# Reading the interface of a minibinder for an RtcB family protein

The target is a bacterial RtcB family protein.

Target sequence: MPDHLAWLEGEALDHYIHDVQIAEQFAHWNRRAMMDTICNALGIKRKHILDEFETLHNYVDTVDRVIRKGSIRLHDGERAIIPMNMRDGSLIVCGKGNTAANKSGPHGAGRLMSRTQARESLKMEDFKTSMKGIYTTSVSTETIDEAPMAYKPMDKILENLTDLCTVETVIKPVYNFKAS

Starting binder: MFSSYFVLLFSFDDDDDDDLDDLIKAAGDGEDDLDDDIDFQLFKYKREDDDEFTFVIILDDFFFI

Computed backbone of the complex, before any changes:
Amino acid sequence: MPDHLAWLEGEALDHYIHDVQIAEQFAHWNRRAMMDTICNALGIKRKHILDEFETLHNYVDTVDRVIRKGSIRLHDGERAIIPMNMRDGSLIVCGKGNTAANKSGPHGAGRLMSRTQARESLKMEDFKTSMKGIYTTSVSTETIDEAPMAYKPMDKILENLTDLCTVETVIKPVYNFKAS
Amino acid sequence: MFSSYFVLLFSFDDDDDDDLDDLIKAAGDGEDDLDDDIDFQLFKYKREDDDEFTFVIILDDFFFI
């Protein structure tokens, strides 16, 4: 349970848990509707779909009784996604259920510098060079704070994951869609 | 507050080179039709014993209570 809920008891706690569960169901169906919209726009039909899954990274886990903020659930055998950066892509992983880590792992690579530090210190020439060979429309002064140099490199991410999950697949970037 | 990555794996029956170019074009053409709140990322990978690409969409959704 969240720390600020330590003083809730009885009926008030039950109502809070119930409201959280309803909101999570709502959020889940909203994400499905958004994915359906993307599929329709891209011409992806049900026959093309091989699999789908969800990785929560900011939520109240009423089963494990933890708050995960900036972290994901990695139960034994549980598939999850861990984004890295615009150049290196993302990791599809399988959790190990490490109880000492509350069966949790990082939701992403982790930053080497703040967004402000990135905007002040990174150069567009270096950003463009780091993205050579990768098709994307997201290389601009507006996105420089998300450049690959602002994030931990893949080998450091993998070191941090050793006891938490196995990496099954590294998926490579193709396109970043930002609604205007 | 709830945030998640929603992940979809998919493939086409046809040539991967044509499929990728078509997919990128569809994403650009669909920009006007998509909701202002929908951001997503498209990825690809190829397994060792498969000549076809598998594509992956990651949708990072942010939902307030």

All structures here are modeled, so every effect on binding is a prediction rather than a measurement.

## The binder's three strands

What does L42V/Y45F/F63S, in the binder's second and third strands, do to the starting design?

Prediction: The variant ranks about level, so the start remains the incumbent, the best design so far. Binder V42 keeps leucine's backbone hydrogen bonds with target V174 and Y175, and F45 still lies against target T169 and I171, suggesting the tyrosine hydroxyl is dispensable. S63 gives up packing with target F26 and A27 at no evident net cost.

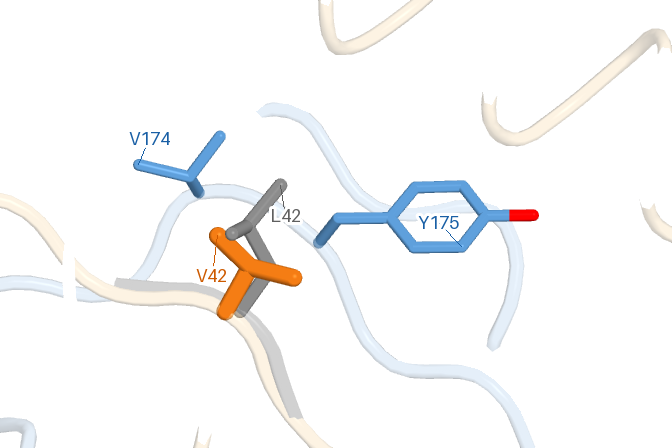
L42V beside target V174 and Y175, with the old side chain gray, the new one orange and target residues blue. These views use one predicted model apiece and draw its polar contacts as dashes; the discussion ignores those that don't recur across predictions.

How does S4Y/F6N/Y45H/I65F compare?

Prediction: It scores neither above nor below the incumbent, which stays. In the binder's first strand, Y4 loses serine's hydrogen bond to target R31, while N6 makes one but surrenders contacts including target M35. H45 lets go of target I171, and F65 shifts from target A23 to V20. Gains and losses may cancel.

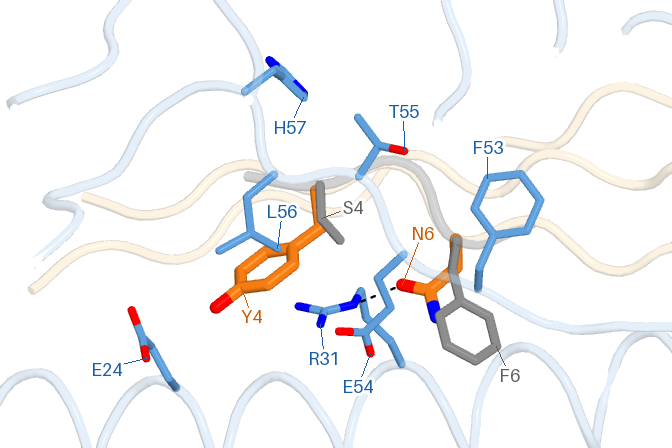
S4Y and F6N with target R31 and F53 through H57.

What about S4A/L9I/S11E/G28I, which also alters the binder's helix?

Prediction: This variant comes out ahead and becomes the incumbent, carrying all four edits forward. Binder I28 reaches target Y135 and Y175, where glycine only grazed Y175. I9 trades target F53 for L50 and D51, E11 also meets L50, and A4 stays against target R31 without a hydrogen bond. Added nonpolar contact plausibly helps, though no edit is isolated.

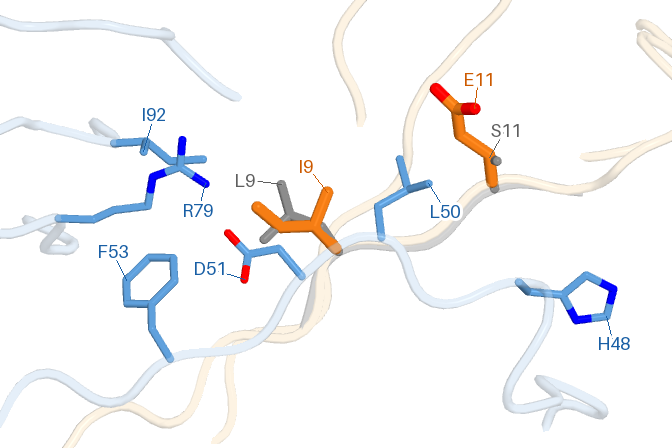
L9I and S11E with target H48, L50, D51 and F53.

How do the smaller side chains of V7T/I24V/I58V fare?

Prediction: The ranking holds steady, and the incumbent stands. Binder T7 retains its backbone pairing with target F53 but loses I81, which V58 still touches. In the binder's helix, V24 falls almost out of reach of target V174. These modest trims appear tolerable.

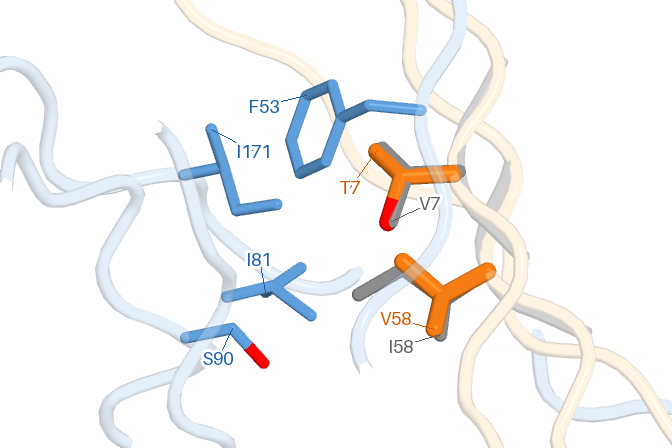
V7T and I58V near target F53 and I81.

And the bulky first strand of F6K/V7W/L8W?

Prediction: It comes out even, and is not kept. Binder W7 extends to target R79, A80 and I92 and hydrogen bonds to T55, while W8 adds target I38, C39 and E52. K6 forms a salt bridge with E52 but abandons target M35 and F53. A broader footprint need not improve predicted binding.

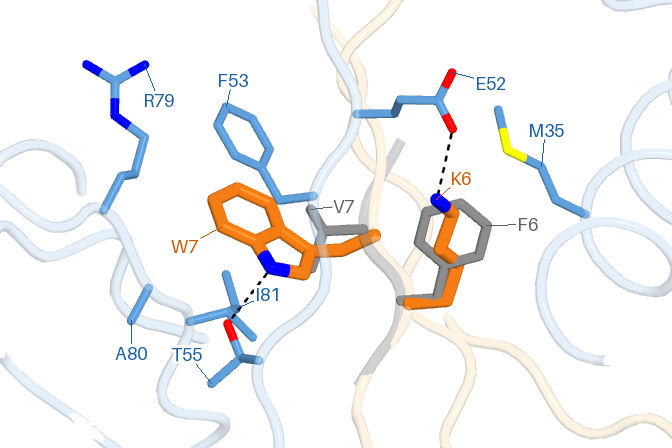
V7W and F6K with target M35, E52, F53, T55 and R79.

## Charges and side chains along the paired strands

Where does L8K/E11K/L42H/I65T land?

Prediction: It ranks worse than the incumbent. Binder K8 gains a salt bridge with target E52, but brings its charge near R32 and the hydrophobic M35 and I49, which may outweigh that gain. K11 and H42 preserve their backbone pairing, although H42 puts a polar ring against target V174 and Y175. T65 loses a backbone hydrogen bond to target Y151.

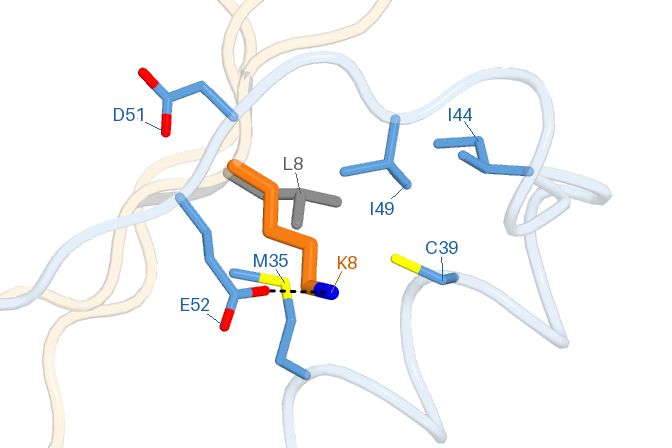
L8K among target M35, I49 and E52.

What follows from K44H/Y45A/I65H?

Prediction: The edits are predicted to diminish binding. Binder A45 scarcely reaches target T169 and I171, while H44 keeps lysine's contacts and H65 drifts free of the target. Phenylalanine and histidine at 45 both appeared in neutral variants, so losing the ring is a reasonable suspect.

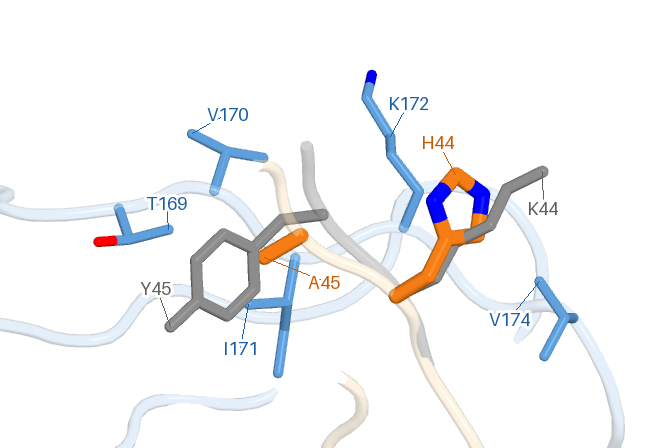
K44H and Y45A alongside target T169 through K172 and V174.

How does A4D/E11D/F12W perform?

Prediction: It scores below the incumbent. Binder D4 forms a salt bridge with target R31 but also sits near the like-charged E54, a possible penalty. D11 keeps its contacts. W12 leaves target H48 for L42, G43 and I44, and binder L23 loses its hold on target L42, so disturbed packing is another candidate.

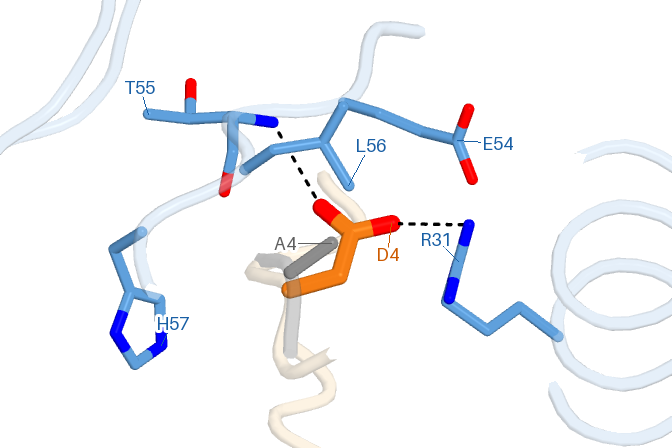
A4D with target R31, E54, T55 and L56.

What happens with V7I/E31A/I58P?

Prediction: The variant ranks far lower. Binder I7 and A31 keep their predecessors' partners, but P58 leaves target I81 for M35. Proline lacks a backbone NH and restricts the chain's shape, so it may distort the binder's third strand. The neutral variant containing V58 fits that inference.

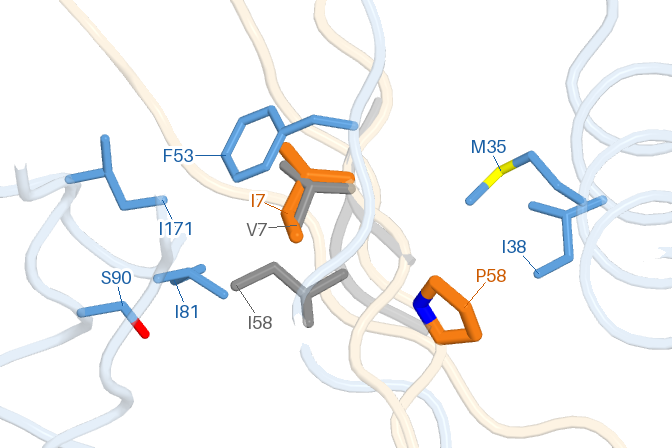
V7I and I58P with target M35, F53 and I81.

Where does I9N/F10V/D39W/F63Q rank?

Prediction: It falls behind the incumbent. Binder N9 keeps its backbone bonds but sets a polar amide against target L50, perhaps a poor match. V10 adds target I49, W39 loses aspartate's hydrogen bond to the backbone of target A179, and Q63 makes no lasting contact. The cost could be shared.

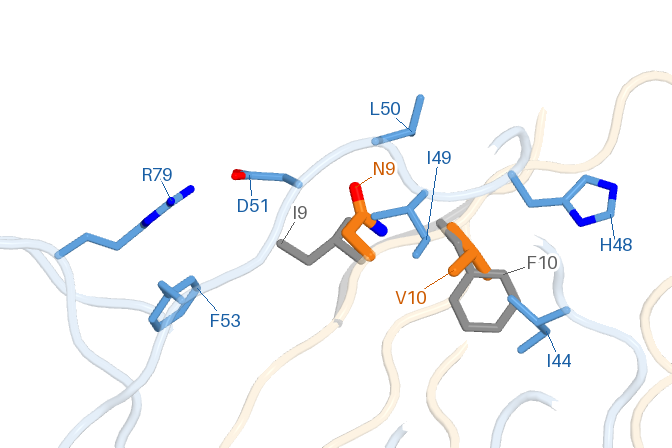
I9N and F10V beside target I44 and H48 through D51.

## Around target R31 and the target's terminal strand

What is the effect of A4H/K44D/I65S?

Prediction: It ranks lower, although binder H4 gains a hydrogen bond to target R31. D44 still pairs with the backbone of target K172 but no longer covers V174, and S65 loses the bond to target Y151. Aspartate's short, charged side chain may suit that valine less well than lysine's long aliphatic stem.

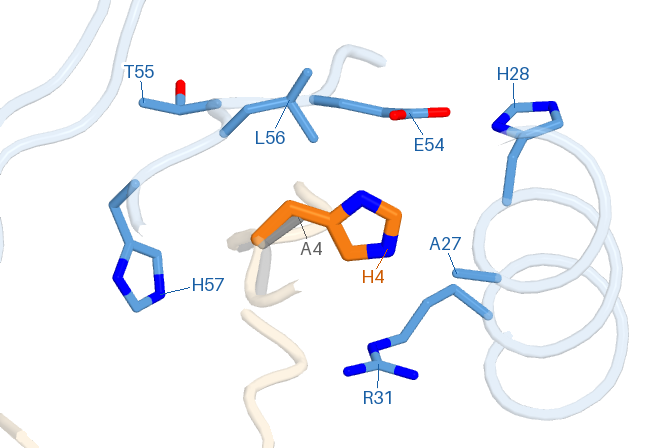
A4H near target R31, E54 and L56.

How about F2N/Q41V/L42F?

Prediction: This combination is expected to diminish binding. Binder N2 hydrogen bonds to target R31 but vacates A23, E24 and Y59, which phenylalanine covered. V41 cannot make glutamine's side-chain hydrogen bond to target N176, and F42 loses side-chain contact with target V174. Any of these losses could contribute.

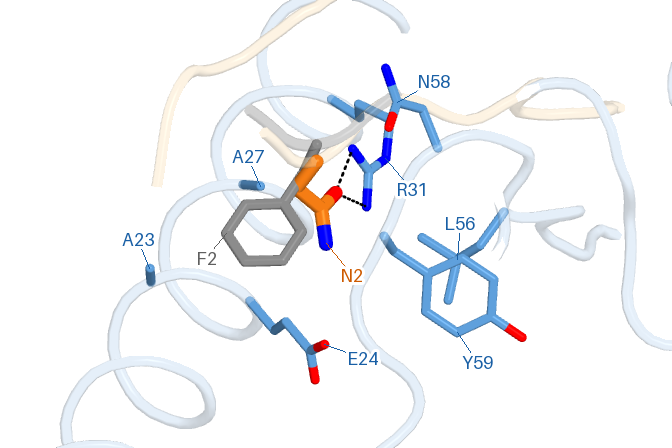
F2N with target A23, E24, A27, R31 and Y59.

What does V7T/L34F/Q41S bring?

Prediction: It scores above the incumbent and replaces it, with all three edits retained. In the binder's helix, F34 meets the same target residues as leucine, T37, I38, A41 and F177, and its larger ring may fill that space better. S41 preserves the hydrogen bond to target N176. T7 again gives up target I81, as in an earlier neutral variant. The contacts alone do not single out a cause.

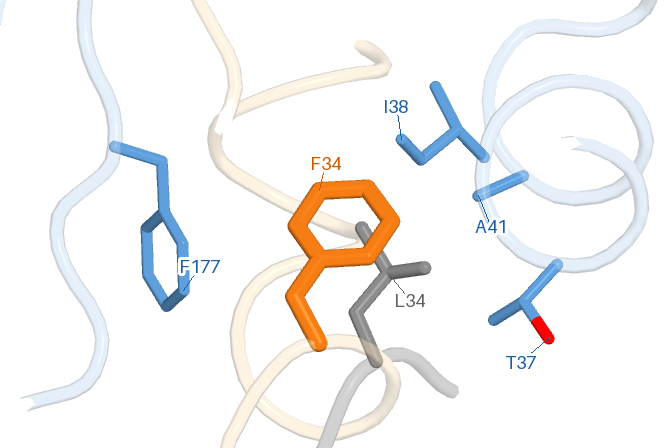
L34F among target T37, I38, A41 and F177.

How does A4Q/T7M/L42V/I65H measure up?

Prediction: It comes out far behind. Binder Q4 and M7 both add target E54, M7 also reaches I81, and V42 and H65 change no partners. Nearby, binder F2, Y5 and F6 lose target V20, H107 and F53, respectively, hinting at a shifted strand. Yet tyrosine at 4 and tryptophan at 7 were tolerated, so bulk alone cannot explain the drop.

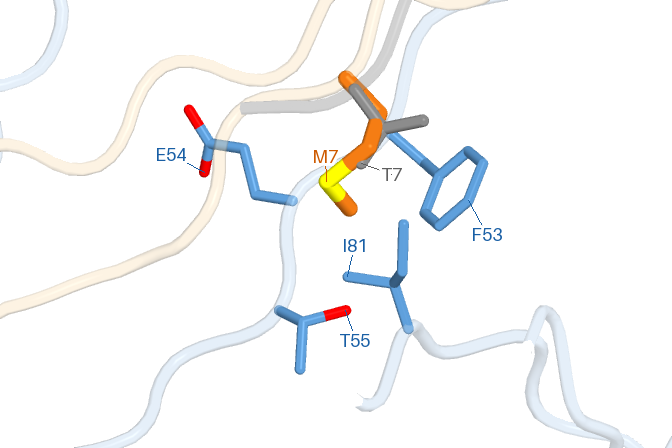
T7M with target F53, E54, T55 and I81.

## The second strand and flanking positions

What comes of I24L/F43G/L59F?

Prediction: The variant ranks worse. Binder F43 rested against target G89, S90 and I171 through P173, and glycine leaves that surface largely bare while making the strand more flexible. This is the likeliest cause. L24 exchanges target Y135 for Y175, and F59 adds target M35 and I38, apparently without compensating.

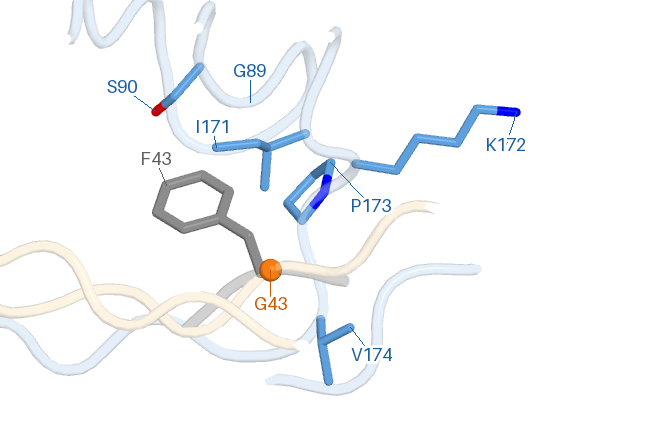
F43G with target G89, S90 and I171 through V174.

How does D33E/L42I/F63Y compare?

Prediction: It ranks alongside the incumbent, which stays. Binder I42 reproduces leucine's backbone bonds and packing with target V174 and Y175, as suits a similar aliphatic residue. E33, like aspartate, only brushes target T37 and A41. Y63 moves off target F26 and A27, again suggesting that this contact matters little.

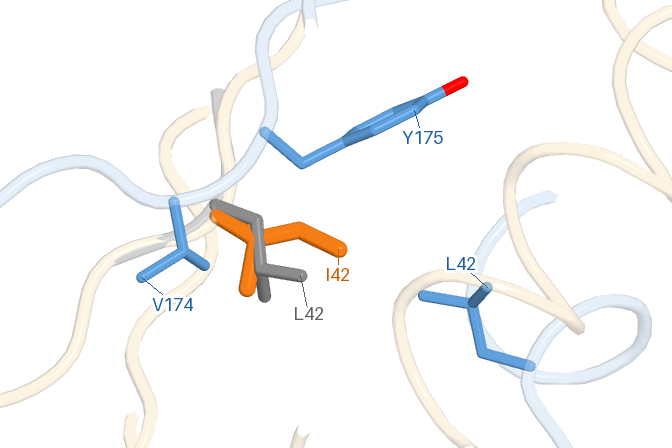
L42I near target L42, V174 and Y175.

And what of D16E/K44P/F63Y?

Prediction: The score is essentially unchanged, and the edits are not adopted. Binder E16 remains away from the target, while Y63 this time lies against target F26 and A27. P44 loses the backbone bond to target K172 but keeps touching V174. The cost of proline evidently depends on its position.

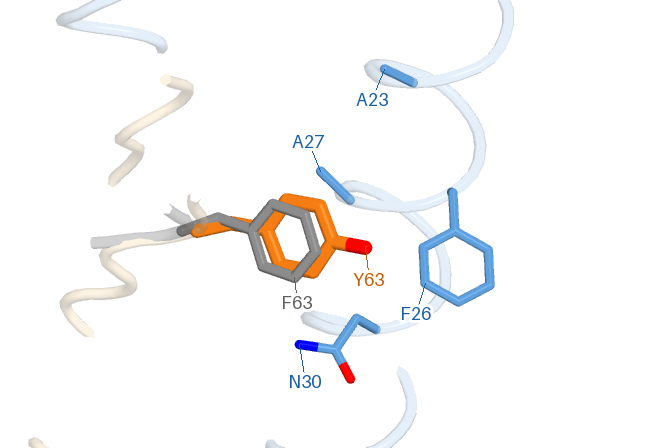
F63Y with target A23, F26, A27 and N30.

## What the target asks of a binder

The best design carries S4A/V7T/L9I/S11E/G28I/L34F/Q41S. It ranks above the start, and its interface is predicted with confidence.

Final binder: MFSAYFTLIFEFDDDDDDDLDDLIKAAIDGEDDFDDDIDFSLFKYKREDDDEFTFVIILDDFFFI

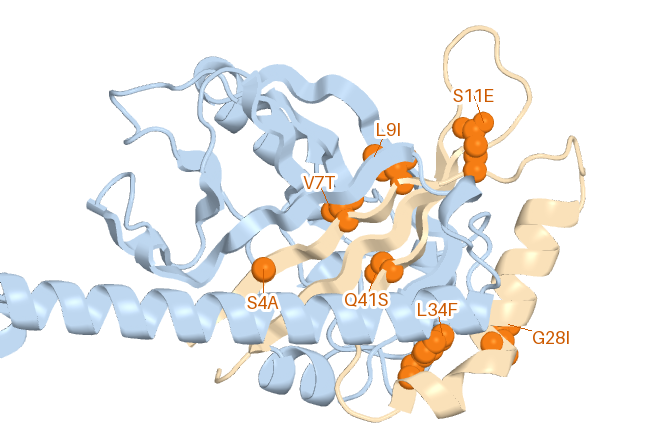
The final complex, with the target pale blue, the binder pale orange and side chains that differ from the start as orange spheres.

The predictions favor a binder that pairs backbones along two stretches of the target: binder residues 3 to 11 with target H48 to N58, and binder 40 to 44 with target K172 to F177. Because edits came in groups, the side-chain preferences are inferences.

On the binder, the models favor rings at 2, 43 and 45, covering target A23 and Y59, G89 through S90, and T169, respectively. They favor hydrophobic residues at 8, 9 and 58, an aliphatic one at 42, and a hydrogen-bonding one at 41 for target N176. Position 44 does best with enough hydrocarbon to cover target V174, though histidine shows that contact is no guarantee. In the helix, isoleucine at 28 near target Y135 and Y175 and phenylalanine at 34 near target F177 belong to the best combination, as do alanine at 4 and threonine at 7. Position 63 appears permissive.

The predictions argue against proline at binder 58, stripping the rings from 2, 43 or 45, and placing charges at 4 or 8, where a salt bridge comes with a like-charged neighbor on the target.